Mutating a minibinder against an ArsR-type helix-turn-helix protein

The binder covers a mostly helical surface of its target, an HTH arsR-type domain-containing protein. Aromatic and aliphatic side chains from both ends of the target chain form a hydrophobic patch, bordered by charged and polar groups. All structures and binding outcomes described here come from computational prediction rather than measurement.

Target sequence: MTSTDPFAAIADPHRRHLLEELRRAPRTVGELAEGLPISRPAVSQHLKALLDCNLVVVNVAGTRRIYSVNNSGFDRLNLWLDQFWS

Starting binder, 86 residues: MKLKHLADEGLSEEEAKKEIKEFLKKGYEIRKSKKANAAILSKKGSSYAKVVLLNAGDTLMIFSKDGSKFFNMSQEKFEEIIKELQ

In silico complex, binder last:
């Protein structure tokens, strides 16, 4: 239950950074790691968490794995928040 | 999209308390949520929430029409601050 909670996923500042970079452009793990003071394996673990929550998707282009934001995955977050704004 | 700005990186607990106090100075009041990890701020006499406070993953998230901000804060500290400021 906790591994698929998108609010828990965005609570981590590194995962928020990754999402902001991916909103700007689709990117590889290597490209994302250039902007953070953590290892590539750690970036991959964060991306796995975001993938499991459907906040990002991955596309294989040749030998590259290219991540991008999944806009529809954010629908669950917005629907939960919308109950307060009514 | 209400979560358009995810870039704020783990502001302090002191900054979170100050942010909440600034809303209170503007005439907002804290209304309890059914969930202990959430609270809402609304203007007196209004049924609509203007600000949503949500604590998850040792992070307080503050959502408003101006976007989102993220603060380092444990669940225990969140509950303490809400009780203090009510």

Each mutant is made from the running best, initially the starting binder, and compared with it.

The first mutant combines D8R and Y48K in the binder's loops. Asp8 makes a backbone hydrogen bond to target Arg16, and Tyr48 rests against target Ser86. The modelled interaction gets stronger, and both mutations are carried forward. Arg8 lies against target His17, hydrogen-bonds to it and forms a salt bridge with target Glu21, despite the like charge of target Arg24 nearby. Lys48 contacts target Trp85 and Ser86. The new charge pair is a plausible cause, though this mutant cannot separate the two mutations.

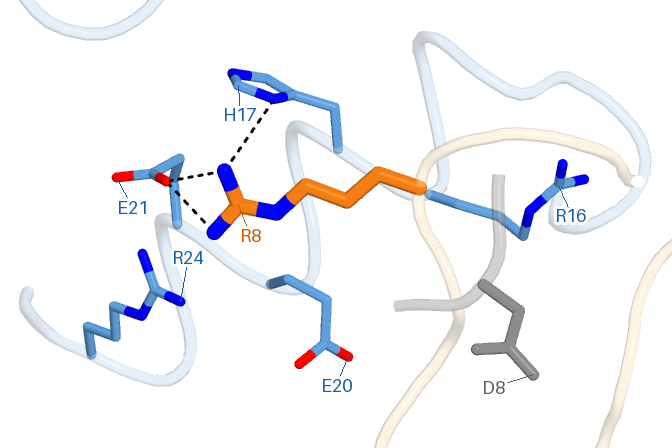
D8R near target Arg16, His17, Glu20, Glu21 and Arg24 (blue), with the old side chain (gray) overlaid on the pose of the new one (orange). Here and below, any dashes link polar atoms that lie close in one sampled model; the text counts only contacts that most of the models share.

S33W enlarges a binder loop serine that grazes target Phe84. The modelled interaction is about the same, so Ser33 stays. The tryptophan and binder Lys50 both settle against Phe84, but binder Val52 loses target Trp85, and these shifts may cancel.

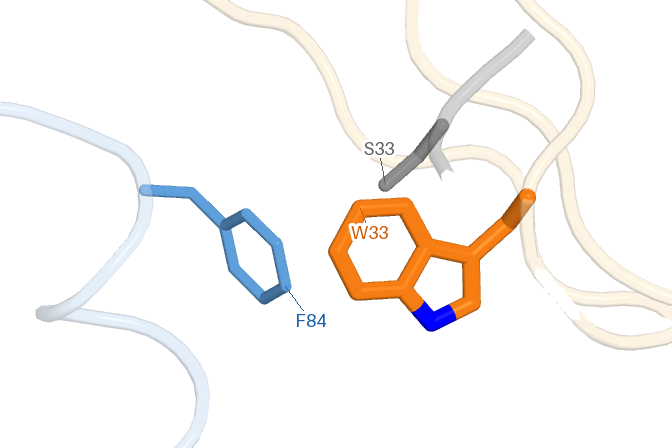
S33W beside target Phe84.

A7K replaces a loop alanine whose backbone hydrogen-bonds to target Arg16. Predicted binding holds level, and Ala7 is retained. Lysine makes the same bond, which needs no help from the side chain.

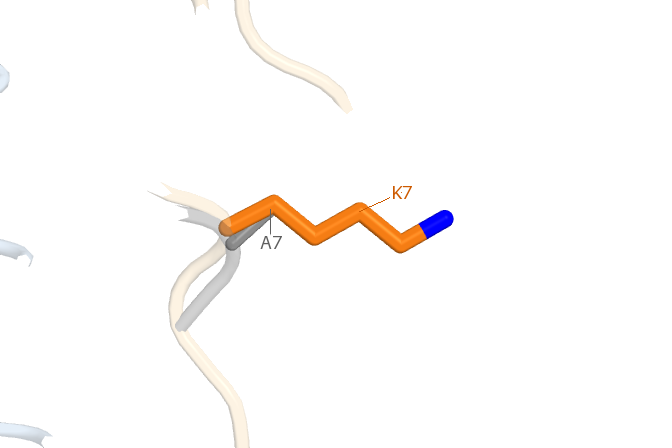
A7K, with no target residue close enough to draw.

On the binder's third strand, V52S changes a valine that sits against target Phe84 and Trp85. The modelled interaction becomes far weaker, and the mutant is dropped. No reliable pose emerges, so its contacts are unknown. A small hydroxyl side chain is probably a poor substitute for valine's nonpolar surface beside these rings.

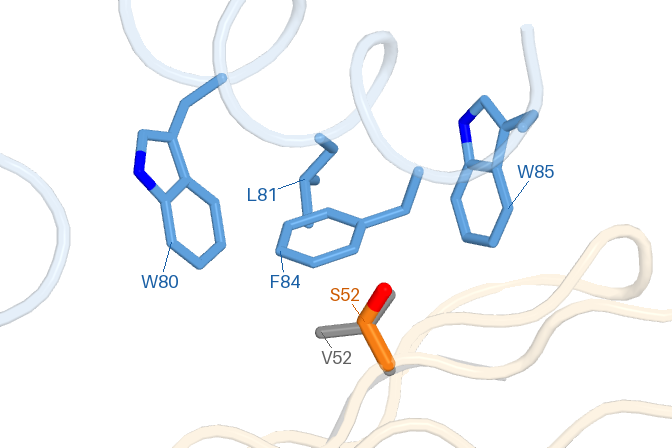
V52S laid onto the earlier pose, among target Trp80, Leu81, Phe84 and Trp85.

V52Y and L54W alter that same valine and its strand neighbor Leu54, which touches target Phe7 and Trp80 in the starting binder. The result is a far weaker modelled interaction, and neither is kept. The binder again cannot be placed with confidence. Two large rings may overfill a closely fitted interface, though either alone could be responsible.

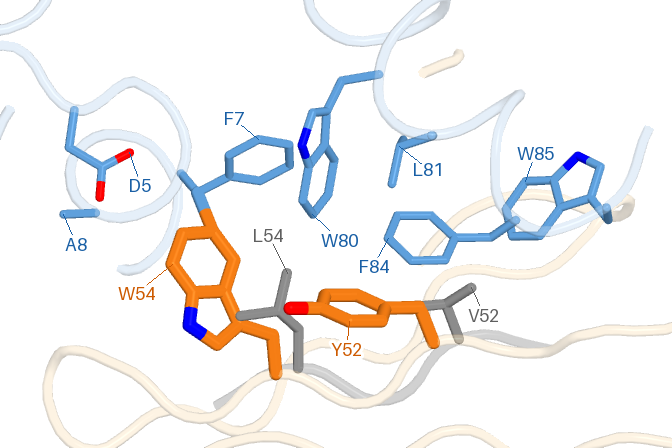
V52Y and L54W with target residues including Phe7, Trp80, Phe84 and Trp85.

L6H swaps a loop leucine that lies across target Arg16, Leu19 and Glu20 and makes a backbone hydrogen bond to Glu20. The modelled interaction weakens, so Leu6 remains. His6 finds no lasting contact. Binder His5 takes up Arg16 and Glu20, while binder Met1 and Leu3 lose contacts with the target's C-terminal helix. Leucine probably anchors this stretch by covering the hydrocarbon stems of the charged residues.

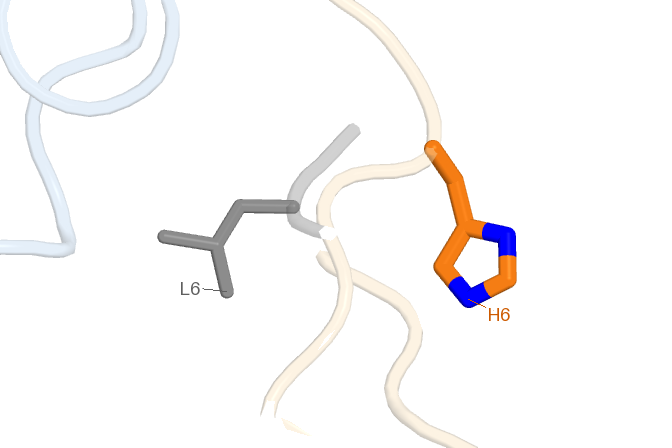
L6H, with the old binder laid onto the new pose and no target residue near enough to draw.

G10N adds a side chain to a loop glycine that only brushes target Arg16. The modelled interaction gets far stronger, and this mutant becomes the running best. Asn10 hydrogen-bonds to Arg16, while binder Leu6 loses touch with target Leu19. An amide oxygen is a good acceptor for arginine, so the new bond may explain the gain; replacing flexible glycine could also steady the loop.

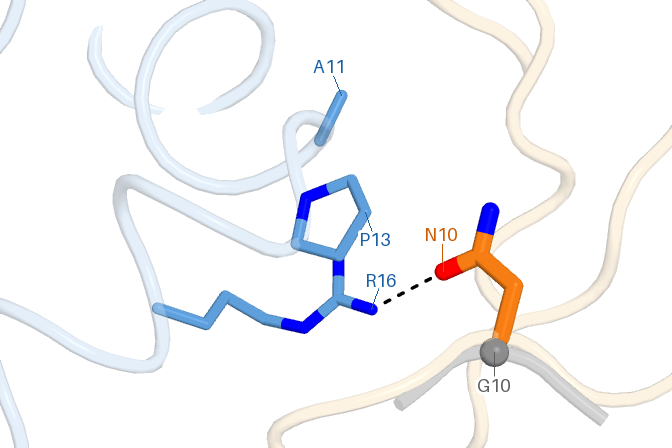
G10N near target Ala11, Pro13 and Arg16.

I40T changes a second-strand isoleucine in contact with target Phe84. There is little difference in the modelled interaction, and Ile40 stays. Threonine still reaches the ring, suggesting that a smaller branched side chain suffices.

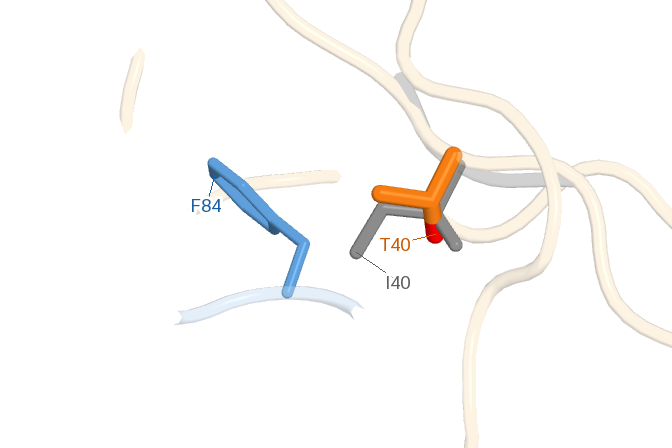
I40T next to target Phe84.

K48N revisits binder Lys48, which now only skims target Trp85 and Ser86. Predicted binding is essentially unchanged, and the lysine is kept. Asn48 makes only glancing contact with target Phe84, so this position seems to contribute little.

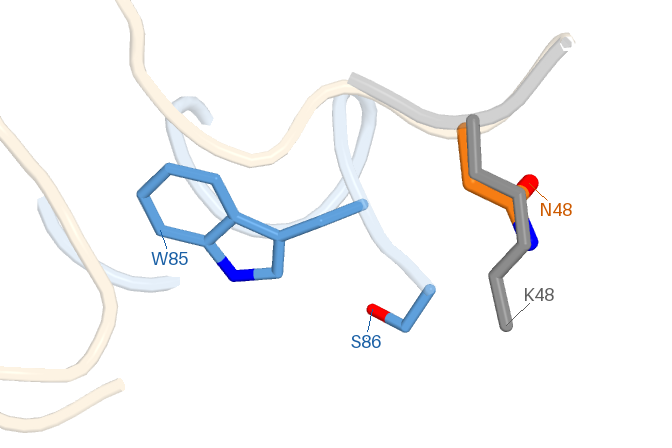
K48N with target Trp85 and Ser86.

A38M lengthens a second-strand alanine that has no consistent contact with the target. A stronger modelled interaction follows, and Met38 joins the running best. It nestles against target Trp80 and Phe84. Elsewhere, binder Leu3 gains target Phe74, while binder Met1 and Ala49 let go of target Asn78 and Phe84, respectively. The flexible, nonpolar methionine probably covers aromatic surface that alanine cannot reach.

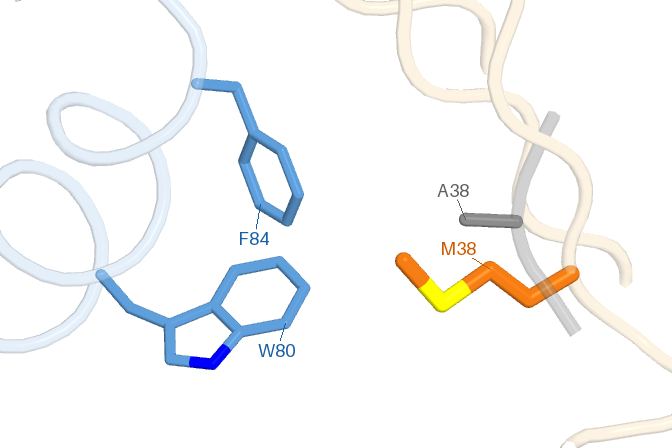
A38M beside target Trp80 and Phe84.

K2R exchanges a loop lysine that lightly touches target Asn78. The modelled interaction stays much as it was, and Lys2 remains. Arginine is just as loosely engaged, apparently adding nothing useful, and binder Lys65 slips off target Trp85.

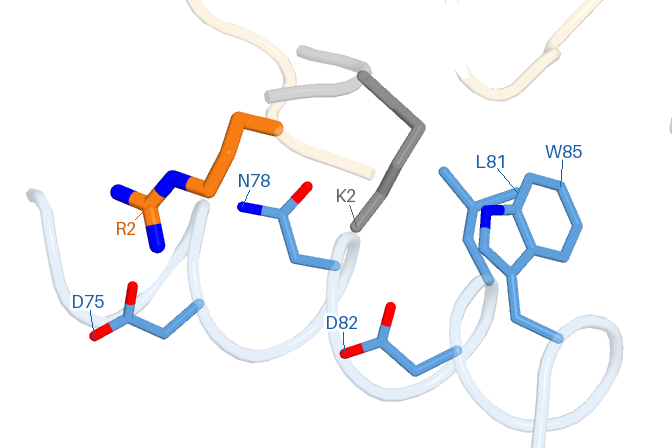
K2R near target Asp75, Asn78, Leu81, Asp82 and Trp85.

H5N and K65I change two loop residues: His5, at the fringe of target Glu20, and Lys65, which leans on target Trp85. Together they leave predicted binding about level, and neither is adopted. Asn5 makes a backbone hydrogen bond to Glu20, but Ile65 scarcely reaches Trp85 and binder Lys4 loses its backbone bond to target Arg23. Gains and losses may balance.

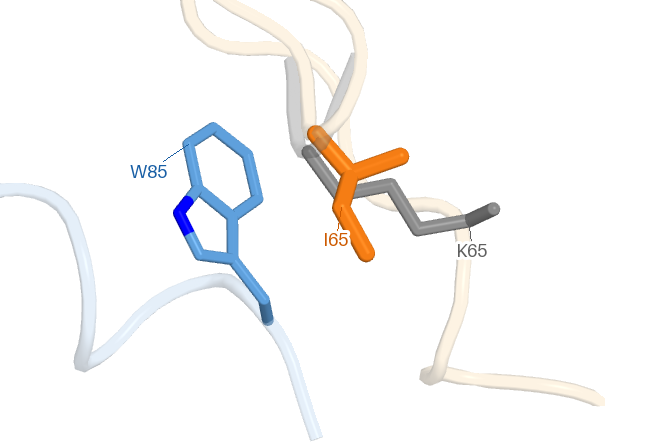
K65I alongside target Trp85.

K2Y and R8L replace Lys2, with its faint contact to target Asn78, and Arg8, the partner of target His17 and Glu21. The modelled interaction gets weaker, and the pair is set aside. Tyr2 spreads over target Asn78, Leu81, Asp82 and Trp85 and hydrogen-bonds to Asp82. Leu8 touches target His17 and Glu20 but lacks arginine's hydrogen bond and salt bridge, a loss that may outweigh the tyrosine's added contacts.

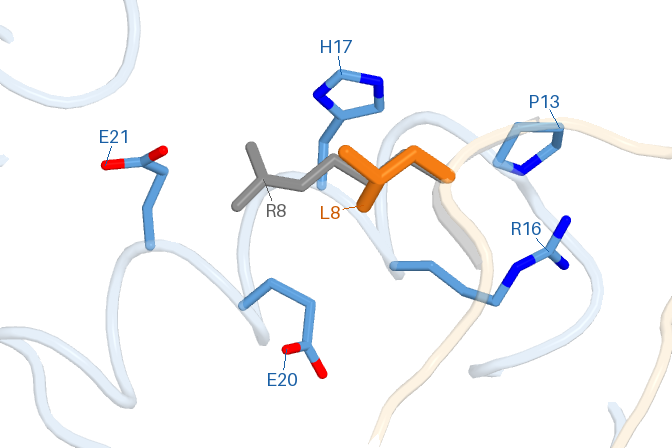
R8L among target Pro13, Arg16, His17, Glu20 and Glu21.

R8Y changes only the arginine that bonds to target His17 and Glu21. This weakens the modelled interaction, so Arg8 stays. Tyrosine lies against target His17 and Glu20 without either polar link, and binder Met61 loses target Ala11. The single mutation suggests that packing at position 8 cannot replace complementary charge and hydrogen bonding.

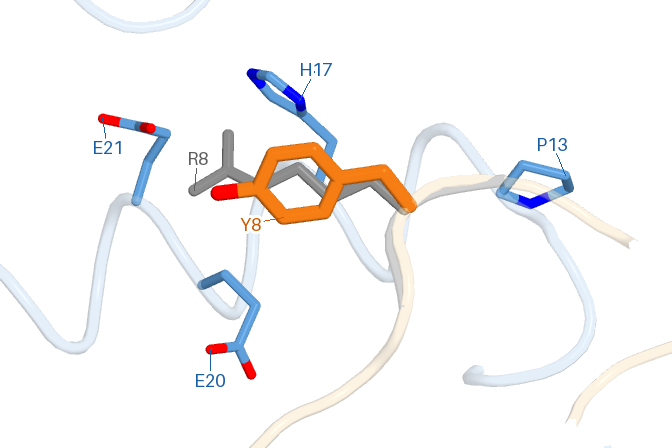
R8Y near target Pro13, His17, Glu20 and Glu21.

Another mutant pairs R8Y with M38F, replacing that arginine along with the methionine that covers target Trp80 and Phe84. The modelled interaction is weaker than in the running best, which stands. Phe38 meets the same two rings, and Tyr8 contacts target His17 and Glu20 and hydrogen-bonds to target Arg24. The missing salt bridge is again a likely cause; the effect of Phe38 alone is unknown.

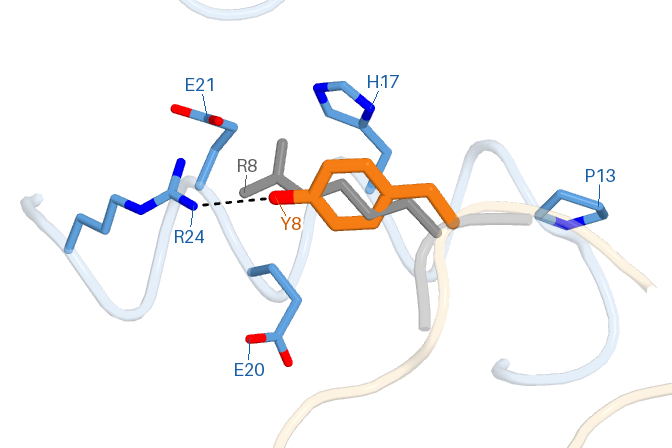
R8Y with target Pro13, His17, Glu20, Glu21 and Arg24.

L6H and K50I alter Leu6, which rests on target Arg16 and Glu20, and third-strand Lys50, which flanks target Phe84. The modelled interaction gets far weaker, and both are discarded. There is no trustworthy pose to inspect. L6H is unfavorable alone in an earlier background and probably contributes, but the share due to K50I is unclear.

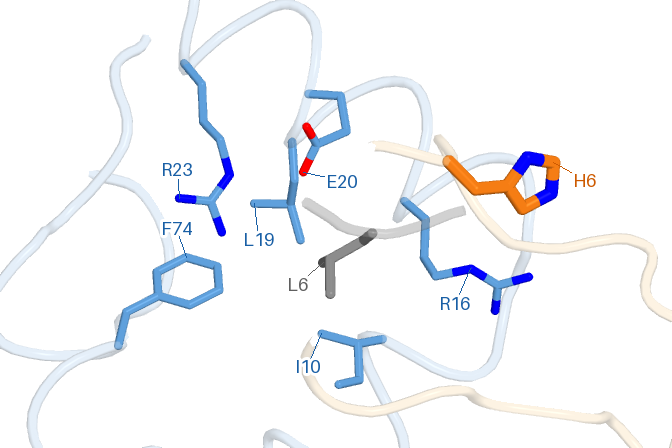
L6H laid onto the earlier pose, with target residues including Arg16, Leu19, Glu20 and Arg23.

E9D and F70N shorten loop residue Glu9, which grazes target Arg16, and fifth-strand Phe70, which presses against target Ile10 and Arg16. With both, the modelled interaction is far weaker, and the running best is unchanged. Asp9 remains peripheral. Asn70 keeps Arg16 but loses Ile10, and binder Leu3 comes away from target Leu77 and Leu81. Losing the hydrophobic ring is the likelier cause, although neither mutation is tested alone.

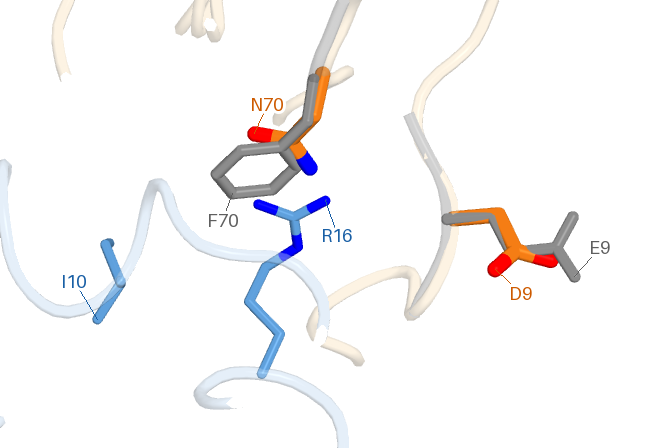
F70N and E9D near target Ile10 and Arg16.

The best design overall carries D8R, G10N, A38M and Y48K. Its modelled interaction is far stronger than that of the starting binder, and its interface is predicted with confidence.

Final sequence: MKLKHLARENLSEEEAKKEIKEFLKKGYEIRKSKKANMAILSKKGSSKAKVVLLNAGDTLMIFSKDGSKFFNMSQEKFEEIIKELQ

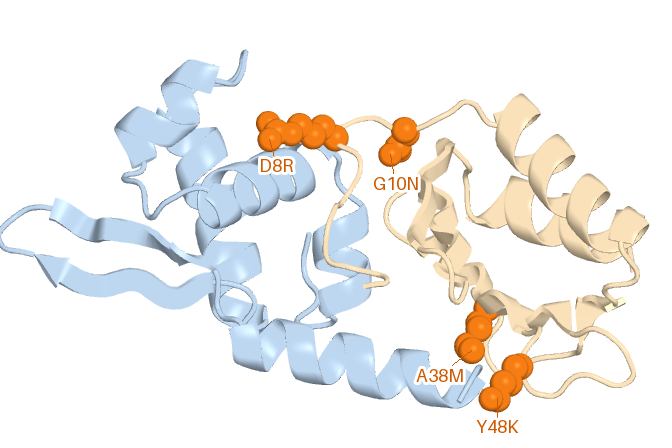
The final complex, with the target pale blue, the binder pale orange and side chains that differ from the start as orange spheres.

Over this target's hydrophobic patch, the predictions favor nonpolar side chains of fitting size. Binder Met38 and Val52 meet target Phe84, with Met38 also reaching target Trp80. Binder Leu54, Met61 and Phe63 gather around target Phe7, binder Phe70 covers target Ile10, and binder Leu3 lies against target Phe74, Leu77 and Leu81. Along the polar border, they favor leucine at binder position 6 against target Arg16 and Glu20, arginine at 8 for target His17 and Glu21, and asparagine at 10 to hydrogen-bond with target Arg16.

Binder positions 7, 33, 40 and 48 tolerate the substitutions tried. The predictions argue against serine at 52, paired bulky rings at 52 and 54, histidine at 6, giving up the positive charge at 8 and, less certainly, a small polar residue at 70.